# Mutations in a nanobody against the chloroplast ATP synthase epsilon chain

The target is the chloroplastic ATP synthase epsilon chain: MSIHISIIAPDRTVWDANAEEVILPSSTGQLGILKGHAPLLTALDIGVMRVRVDRDWTPIVLLGGFAEIENDELTILVNGAEEASQIDRDQAQRDLEEMTVKFNEATTNKERIEATQNLRKARARLQAVSA

The starting nanobody, numbered sequentially along its chain: EVQLQASGGGLVQAGGSLRLSCAASGSFSGKLLWAWYRQSPGKERELVAKSYGTWTRYADSVKGRFTISNDAAKNTVDLQMNSLKPEDTAVYYCNAIILGYDGSGYYAPEVWGQGTQVTVSS

Structure prediction before any mutation:
């Protein structure tokens, strides 16, 4: 029994597969999806989505977006996505340190918004490759 | 405040074509998930097509006949309707979900346009 998952960026389909369980970084907290989930529309934060097939969990970094669940079809519309297997752990750690510095240095409202977004991305990327 | 303005409906003979257009105006930040819905008398509103960037999805009843397209620079979506059938007679609604970020998180407000009547005669 499975859910069909589509992860869609503006320029391409990033990921298309069936899964048994999905955990989403919803704006209201972690959201678990199994077959038979009631219809739902939710905004997604920058964070880590986790997808289970059998016993195997795949972490996928989502750069914010929107999820729609209906009739066991999960459509995820994002600005970007990155599977954890393509993330280098040491680079993710260095990026987090750099983005923390940039966050602490931000002084204008535009800089704060951008720095917050980049810091959340760096944290999510490190989280995706950490146990 | 975001507003959707739809246009292009009308009366057409079976086998003919119509093009619907919808424009988003107002102040917003983010990309748009576009959709067209329709509602026939006595039936529930149904999805016709969705568009997000280059991605599209169509209802089975319109595949091959209808084409949804968007112009990100103008914030418009069009629905080209070819090979029209009497069964396509309905009020058509444009819809958008704004995938935006406001510094504290992502939000996805949904906006509906006014309906436009499409009538396909035998």
């Amino acid at each position: 029994m499975s859910i069909h998952i589509s992860i869609i960026a503006p320029d391409r389909t990033v990921w298309d597969a069936n899964a048994e369980e999905v955990i989403l970084p919803s704006s209201t907290g972690q959201l678990g999806i199994l077959k038979g989930h009631a219809p739902l529309l939710t905004a997604l934060d920058i964070g880590v989505m986790r997808v289970r097939v059998d016993r195997d969990w795949t972490p996928i970094v989502l750069l914010g977006g929107f999820a729609e669940i209906e009739n066991d079809e999960l459509t995820i519309l994002v600005n970007g996505a990155e599977e954890a297997s393509q993330i280098d752990r040491d680079q993710a750690q260095r990026d987090l340190e750099e983005m923390t510095v940039k966050f602490n240095e931000a002084t204008t409202n535009k800089e704060r918004i951008e720095a917050t977004q980049n810091l959340r991305k760096a944290r999510a990327r490190l989280q995706a490759v950490s146990a | 405040e975001v507003q959707l303005q739809a246009s292009g409906g009308g009366l057409v003979q079976a086998g003919g074509s119509l093009r619907l257009s919808c424009a988003a105006s107002g102040s917003f930040s983010g990309k748009l998930l576009w959709a067209w819905y329709r509602q026939s008398p006595g039936k529930e509103r149904e999805l016709v097509a969705k568009s997000y960037g280059t991605w599209t999805r169509y209802a089975d009843s319109v595949k091959g006949r209808f084409t949804i397209s968007n112009d990100a620079a103008k914030n418009t979506v069009d629905l080209q309707m070819n090979s029209l059938k009497p069964e396509d007679t309905a009020v058509y609604y444009c819809n958008a979900i704004i995938l935006g970020y406001d510094g504290s998180g992502y939000y996805a407000p949904e906006v509906w346009g006014q309906g436009t009547q499409v009538t396909v005669s035998s």

All structures and binding effects described here are computed predictions, not laboratory measurements.

1. What happens when G103Q gives a side chain to a CDR3 glycine that only grazes the target's I113 and T116? The design ranks about level with the starting nanobody, which remains the current lead. The glutamine rests against target I113, but this added contact on a helix appears to be worth little.

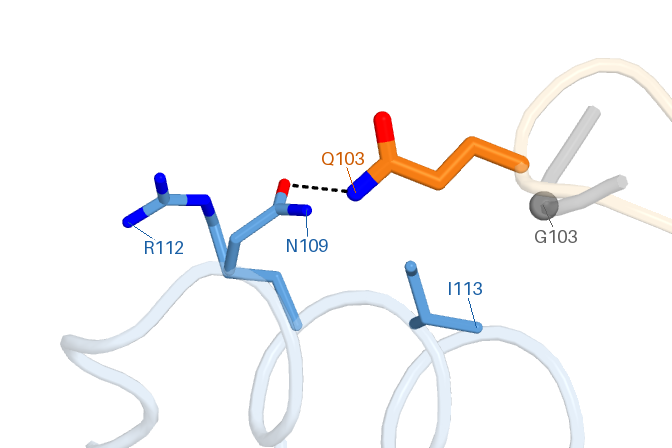
G103Q beside target N109, R112 and I113, with the old side chain in gray, the new one in orange and target residues in blue. Here and below, any dashes link polar atoms that lie close in one sampled model; only those that persist from model to model count as bonds in the text.

2. Binder Y52, in CDR2, lies against target I8, A9, P10 and L77 and hydrogen-bonds to the V78 backbone, while binder A108, in CDR3, touches target F66. How do Y52F and A108N fare together? The pair ranks worse and is dropped. No reliable bound arrangement emerges, so we can only reason from chemistry. Phenylalanine lacks tyrosine's hydrogen-bonding hydroxyl, and asparagine would put a polar amide against an aromatic ring. Either or both could be responsible.

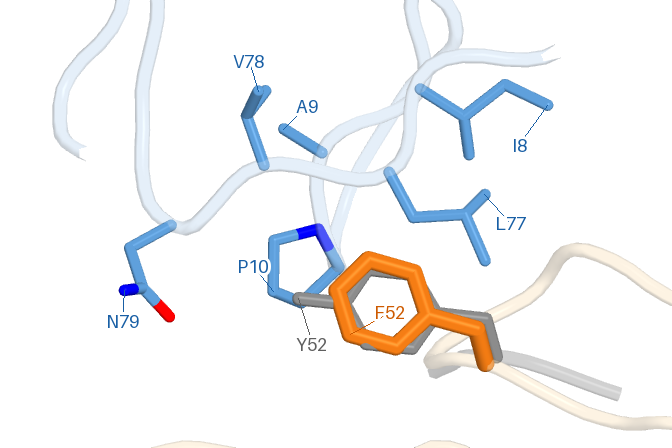
Y52F with target I8, A9, P10, L77, V78 and N79.

3. Does P109Y matter, given that this CDR3 proline has no lasting contact with the target? The modelled interface improves, and the design becomes the current lead. The tyrosine makes no lasting contact either, but binder I97 now reaches target L41, and binder Y106 gains a backbone hydrogen bond with target D45. Proline restricts the backbone, so replacing it may let the loop settle differently.

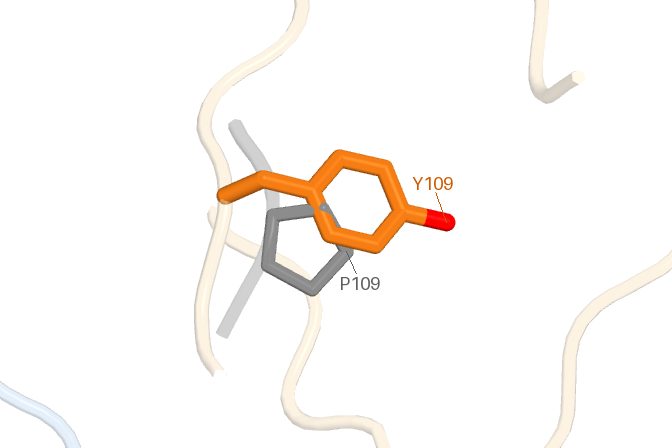
P109Y, with no target residue near enough to be shown.

4. In CDR2, T54 hydrogen-bonds to the backbone of target P10, partly through its own backbone, while binder G103 brushes target I113. What should we expect from T54I with G103N? The ranking hardly moves, and neither mutation is kept. Isoleucine preserves the bond between backbones and leans on target D11, while asparagine skims target N109, I113 and R120. Elsewhere, binder Y106 gains hydrogen bonds to target L63 and N79, and binder S104 loses its bond to target R120. Position 54 may accept the change because a backbone bond needs no particular side chain.

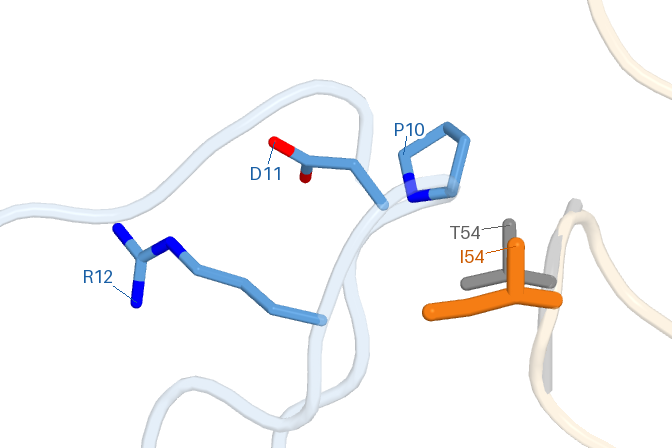
T54I next to target P10, D11 and R12.

5. What if S104E and Y106D add negative charge to CDR3? In the current lead, S104 has a backbone hydrogen bond with target R120, and Y106 sits against target I46 and G64 while bonding to D45 and Q117. The combination is predicted to be severely damaging and is discarded. The nanobody can no longer be placed with confidence. Losing the ring and bringing a carboxylate near target D45 is a plausible cause, although the glutamate may share the blame.

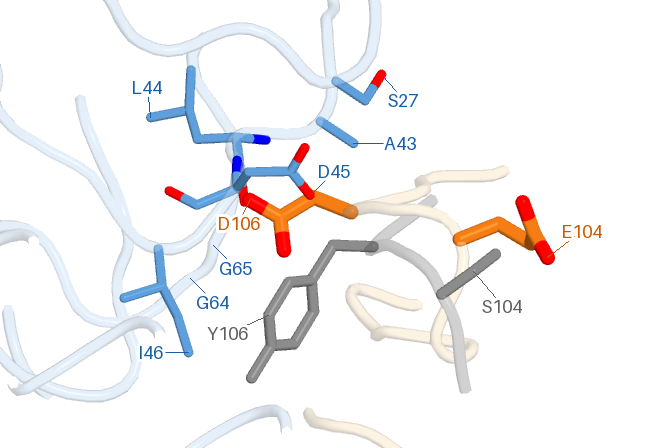
Y106D and S104E laid onto the earlier design's pose, with target residues including D45, I46 and G64.

6. How does S104T alone affect the serine's backbone hydrogen bond with target R120, and the design as a whole? The mutation is predicted to be tolerated, with no advantage, so the current lead stands. Threonine keeps the bond, suggesting there is room for its extra methyl group. Nearby, binder Y106 trades its bond with target D45 for one with N79.

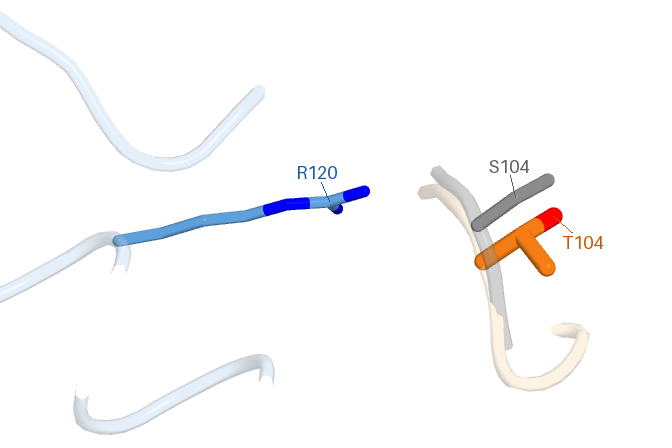
S104T and target R120.

7. Binder Y101, in CDR3, rests on I113 and Q117 of a target helix. What comes of exchanging its ring for a branched aliphatic side chain through Y101L? The design ranks better and takes over as the current lead. Leucine touches the same residues, so a compact hydrophobic group seems sufficient here. Adjustments elsewhere may also count: binder R57 and Y106 gain hydrogen bonds to target T75 and N79, respectively, while binder S104 and Y106 lose theirs to target R120 and Q117.

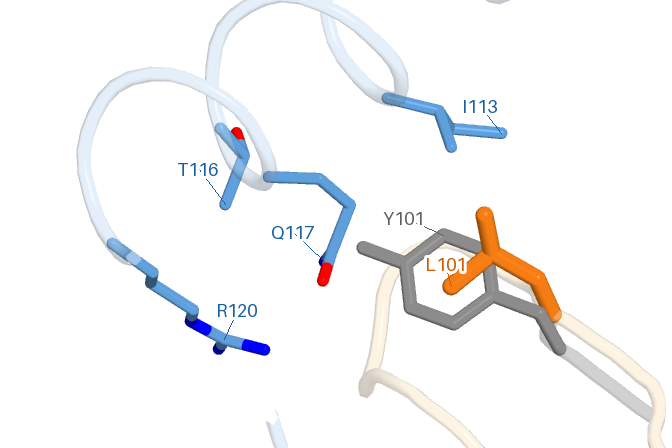
Y101L alongside target I113, T116, Q117 and R120.

8. In CDR3, Y107 makes only glancing contact with target A43. What does Y107M do? The modelled interface deteriorates sharply, and the tyrosine stays. Methionine finds no stable partner on the target. Although binder A108 gains contact with target F66, the binder's Y52, L101 and Y106 lose their links to target I8, I113 and N79, respectively. The tyrosine's own contact cannot explain so large an effect; perhaps its ring supports the shape of the loop.

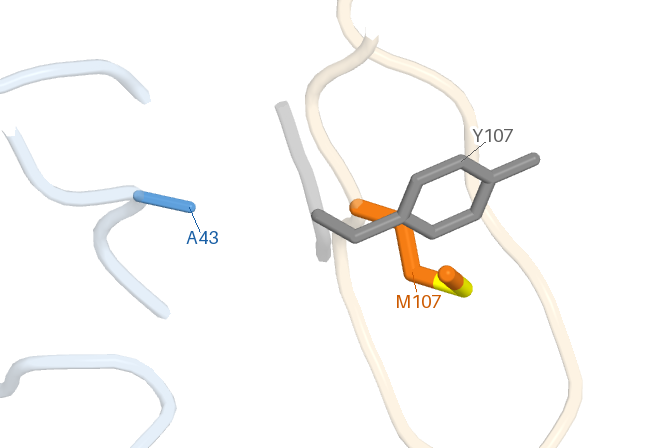
Y107M near target A43.

9. Suppose D102R reverses the charge of a CDR3 aspartate that just brushes target I113. Which way does the ranking go? The design ranks worse and is set aside. Arginine does not engage the target steadily. Binder S104 gains contact with target T116 and hydrogen bonds to R120, but binder L101 comes away from target I113 and Q117, and binder R57 loses its bond to target T75. The loop appears to shift, giving up more than it gains.

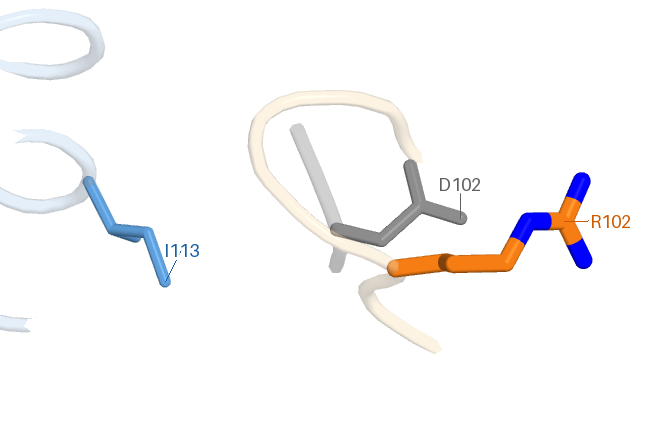
D102R with target I113.

10. Binder L33, in CDR1, nestles against target F66 and L77, and binder K50, in CDR2, forms a salt bridge with target E68. What follows from L33I together with K50N? The modelled interface deteriorates, so the current lead is unchanged. Isoleucine keeps leucine's partners, but the shorter, neutral asparagine has no steady hold on the target. The binder's R57, I97 and L99 also lose their links to target T75, L41 and F66, respectively. The missing salt bridge is the likelier cause, though neither mutation is tested alone.

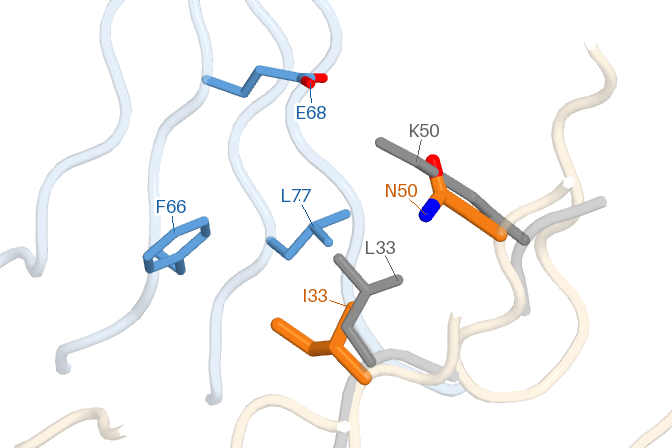
L33I and K50N with target F66, E68 and L77.

11. In CDR3, I97 lies on the target's strand residues L41 and F66, whereas E110 has no regular partner on the target. How does a design with I97W and E110D compare? It ranks far better and becomes the current lead. Tryptophan covers the same target residues, and aspartate remains unengaged. Binder A108 now meets target A43 and F66, although binder Y52 leaves target I8 and A9, and binder Y106 loses its bond to target N79. A broad indole ring plausibly fills this hydrophobic patch better, but a contribution from E110D cannot be excluded.

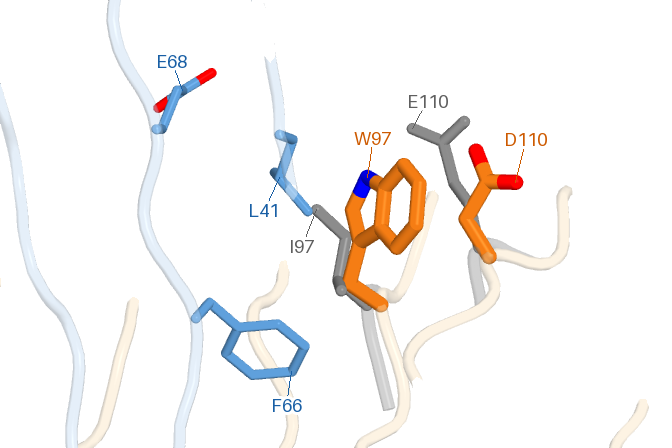
I97W and E110D with target L41, F66 and E68.

12. What about W55F, at a CDR2 tryptophan that spans target I8, T75 and L77? The mutation is predicted to be damaging and is not carried forward. Phenylalanine still touches target I8 and L77 but misses T75, suggesting that the smaller ring covers too little of these strands.

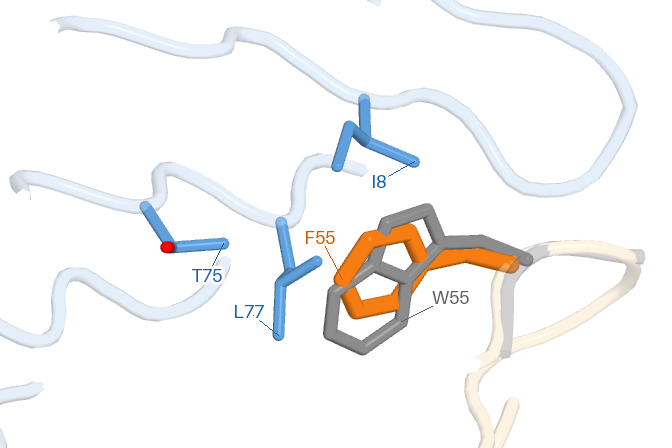
W55F beside target I8, T75 and L77.

13. Binder K31, in CDR1, leans on target P10. Does K31R make a difference? The modelled interface is essentially unchanged, and the lysine is retained. Arginine lies against the same proline, probably because both side chains offer a long aliphatic stem.

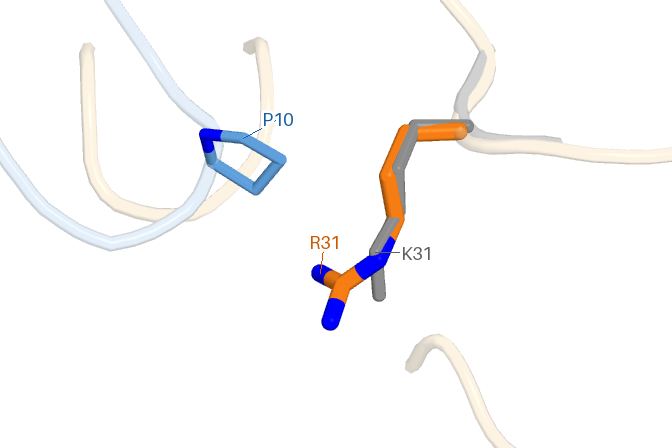
K31R and target P10.

14. In the current lead, R57 of CDR2 only skims target E68 and T75. What is the effect of making it hydrophobic with R57I? The design ranks far worse and is rejected. Isoleucine makes no persistent contact, and binder L33 loses touch with target F66. These small changes do not account for the size of the drop. One possibility is that arginine's positive charge complements target E68 even without a stable salt bridge.

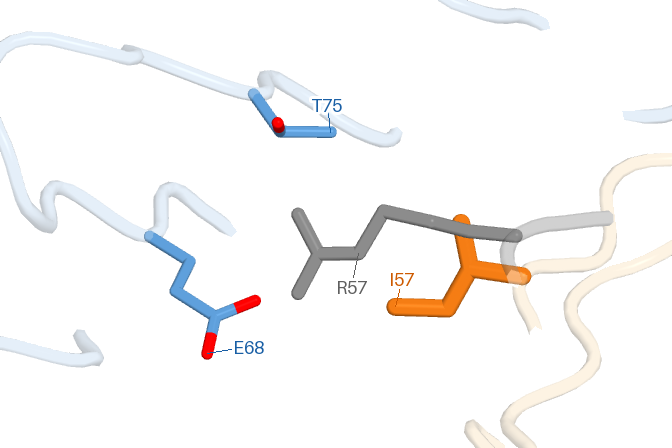
R57I near target E68 and T75.

15. Binder Y106 now lies against target D45, I46 and G64 and has a backbone hydrogen bond with D45. How does this site respond to Y106L? The mutation is predicted to be strongly damaging, and the tyrosine is kept. Leucine touches only target D45, and the hydrogen bond is gone. The long, flat ring probably bridges these target loops and holds the binder's backbone in position, a reading that also fits the earlier design containing Y106D.

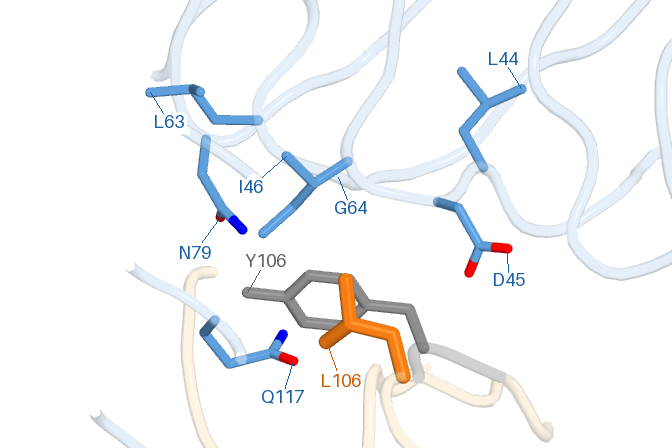
Y106L among target residues including D45, I46, G64 and N79.

The best design overall is design 11, which carries I97W, Y101L, P109Y and E110D. It ranks far better than the starting nanobody, and its interface is predicted with confidence.

Its sequence is: EVQLQASGGGLVQAGGSLRLSCAASGSFSGKLLWAWYRQSPGKERELVAKSYGTWTRYADSVKGRFTISNDAAKNTVDLQMNSLKPEDTAVYYCNAWILGLDGSGYYAYDVWGQGTQVTVSS

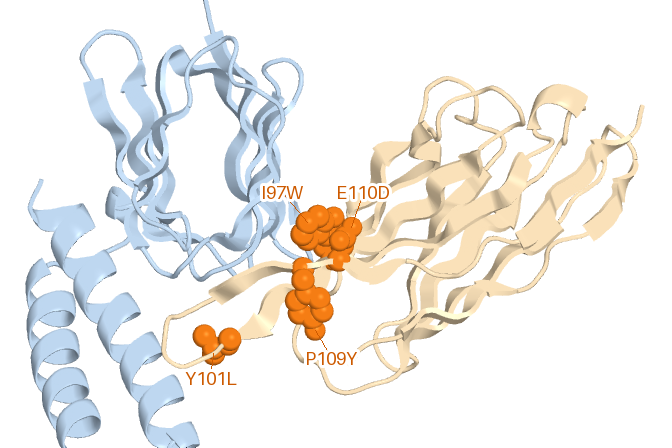
The whole final complex, with the target in pale blue, the binder in pale orange and the side chains of I97W, Y101L, P109Y and E110D as orange spheres.

What, then, does this target want from a binder? The predictions favor broad hydrophobic cover of its strand residues I8, L41, F66 and L77. The binder supplies this through large aromatics at 52, 55 and 97, leucines at 33 and 99, and a small alanine at 108, though the evidence at 33, 52, 97 and 108 comes from paired mutations, and 99 is never varied. In CDR3, they also favor tyrosine at 106 against target D45, I46 and G64, and leucine over tyrosine at 101 against the target helix. Positive side chains at binder positions 50 and 57 appear to suit target E68, while positions 31, 54, 103 and 104 allow some variation.

The same predictions argue against shrinking the binder's W55, removing the ring of Y106, neutralizing K50 or R57, and putting arginine at 102. They also prefer tyrosine to methionine at 107 and to proline at 109, so a binder residue with little or no target contact should not be assumed free to change.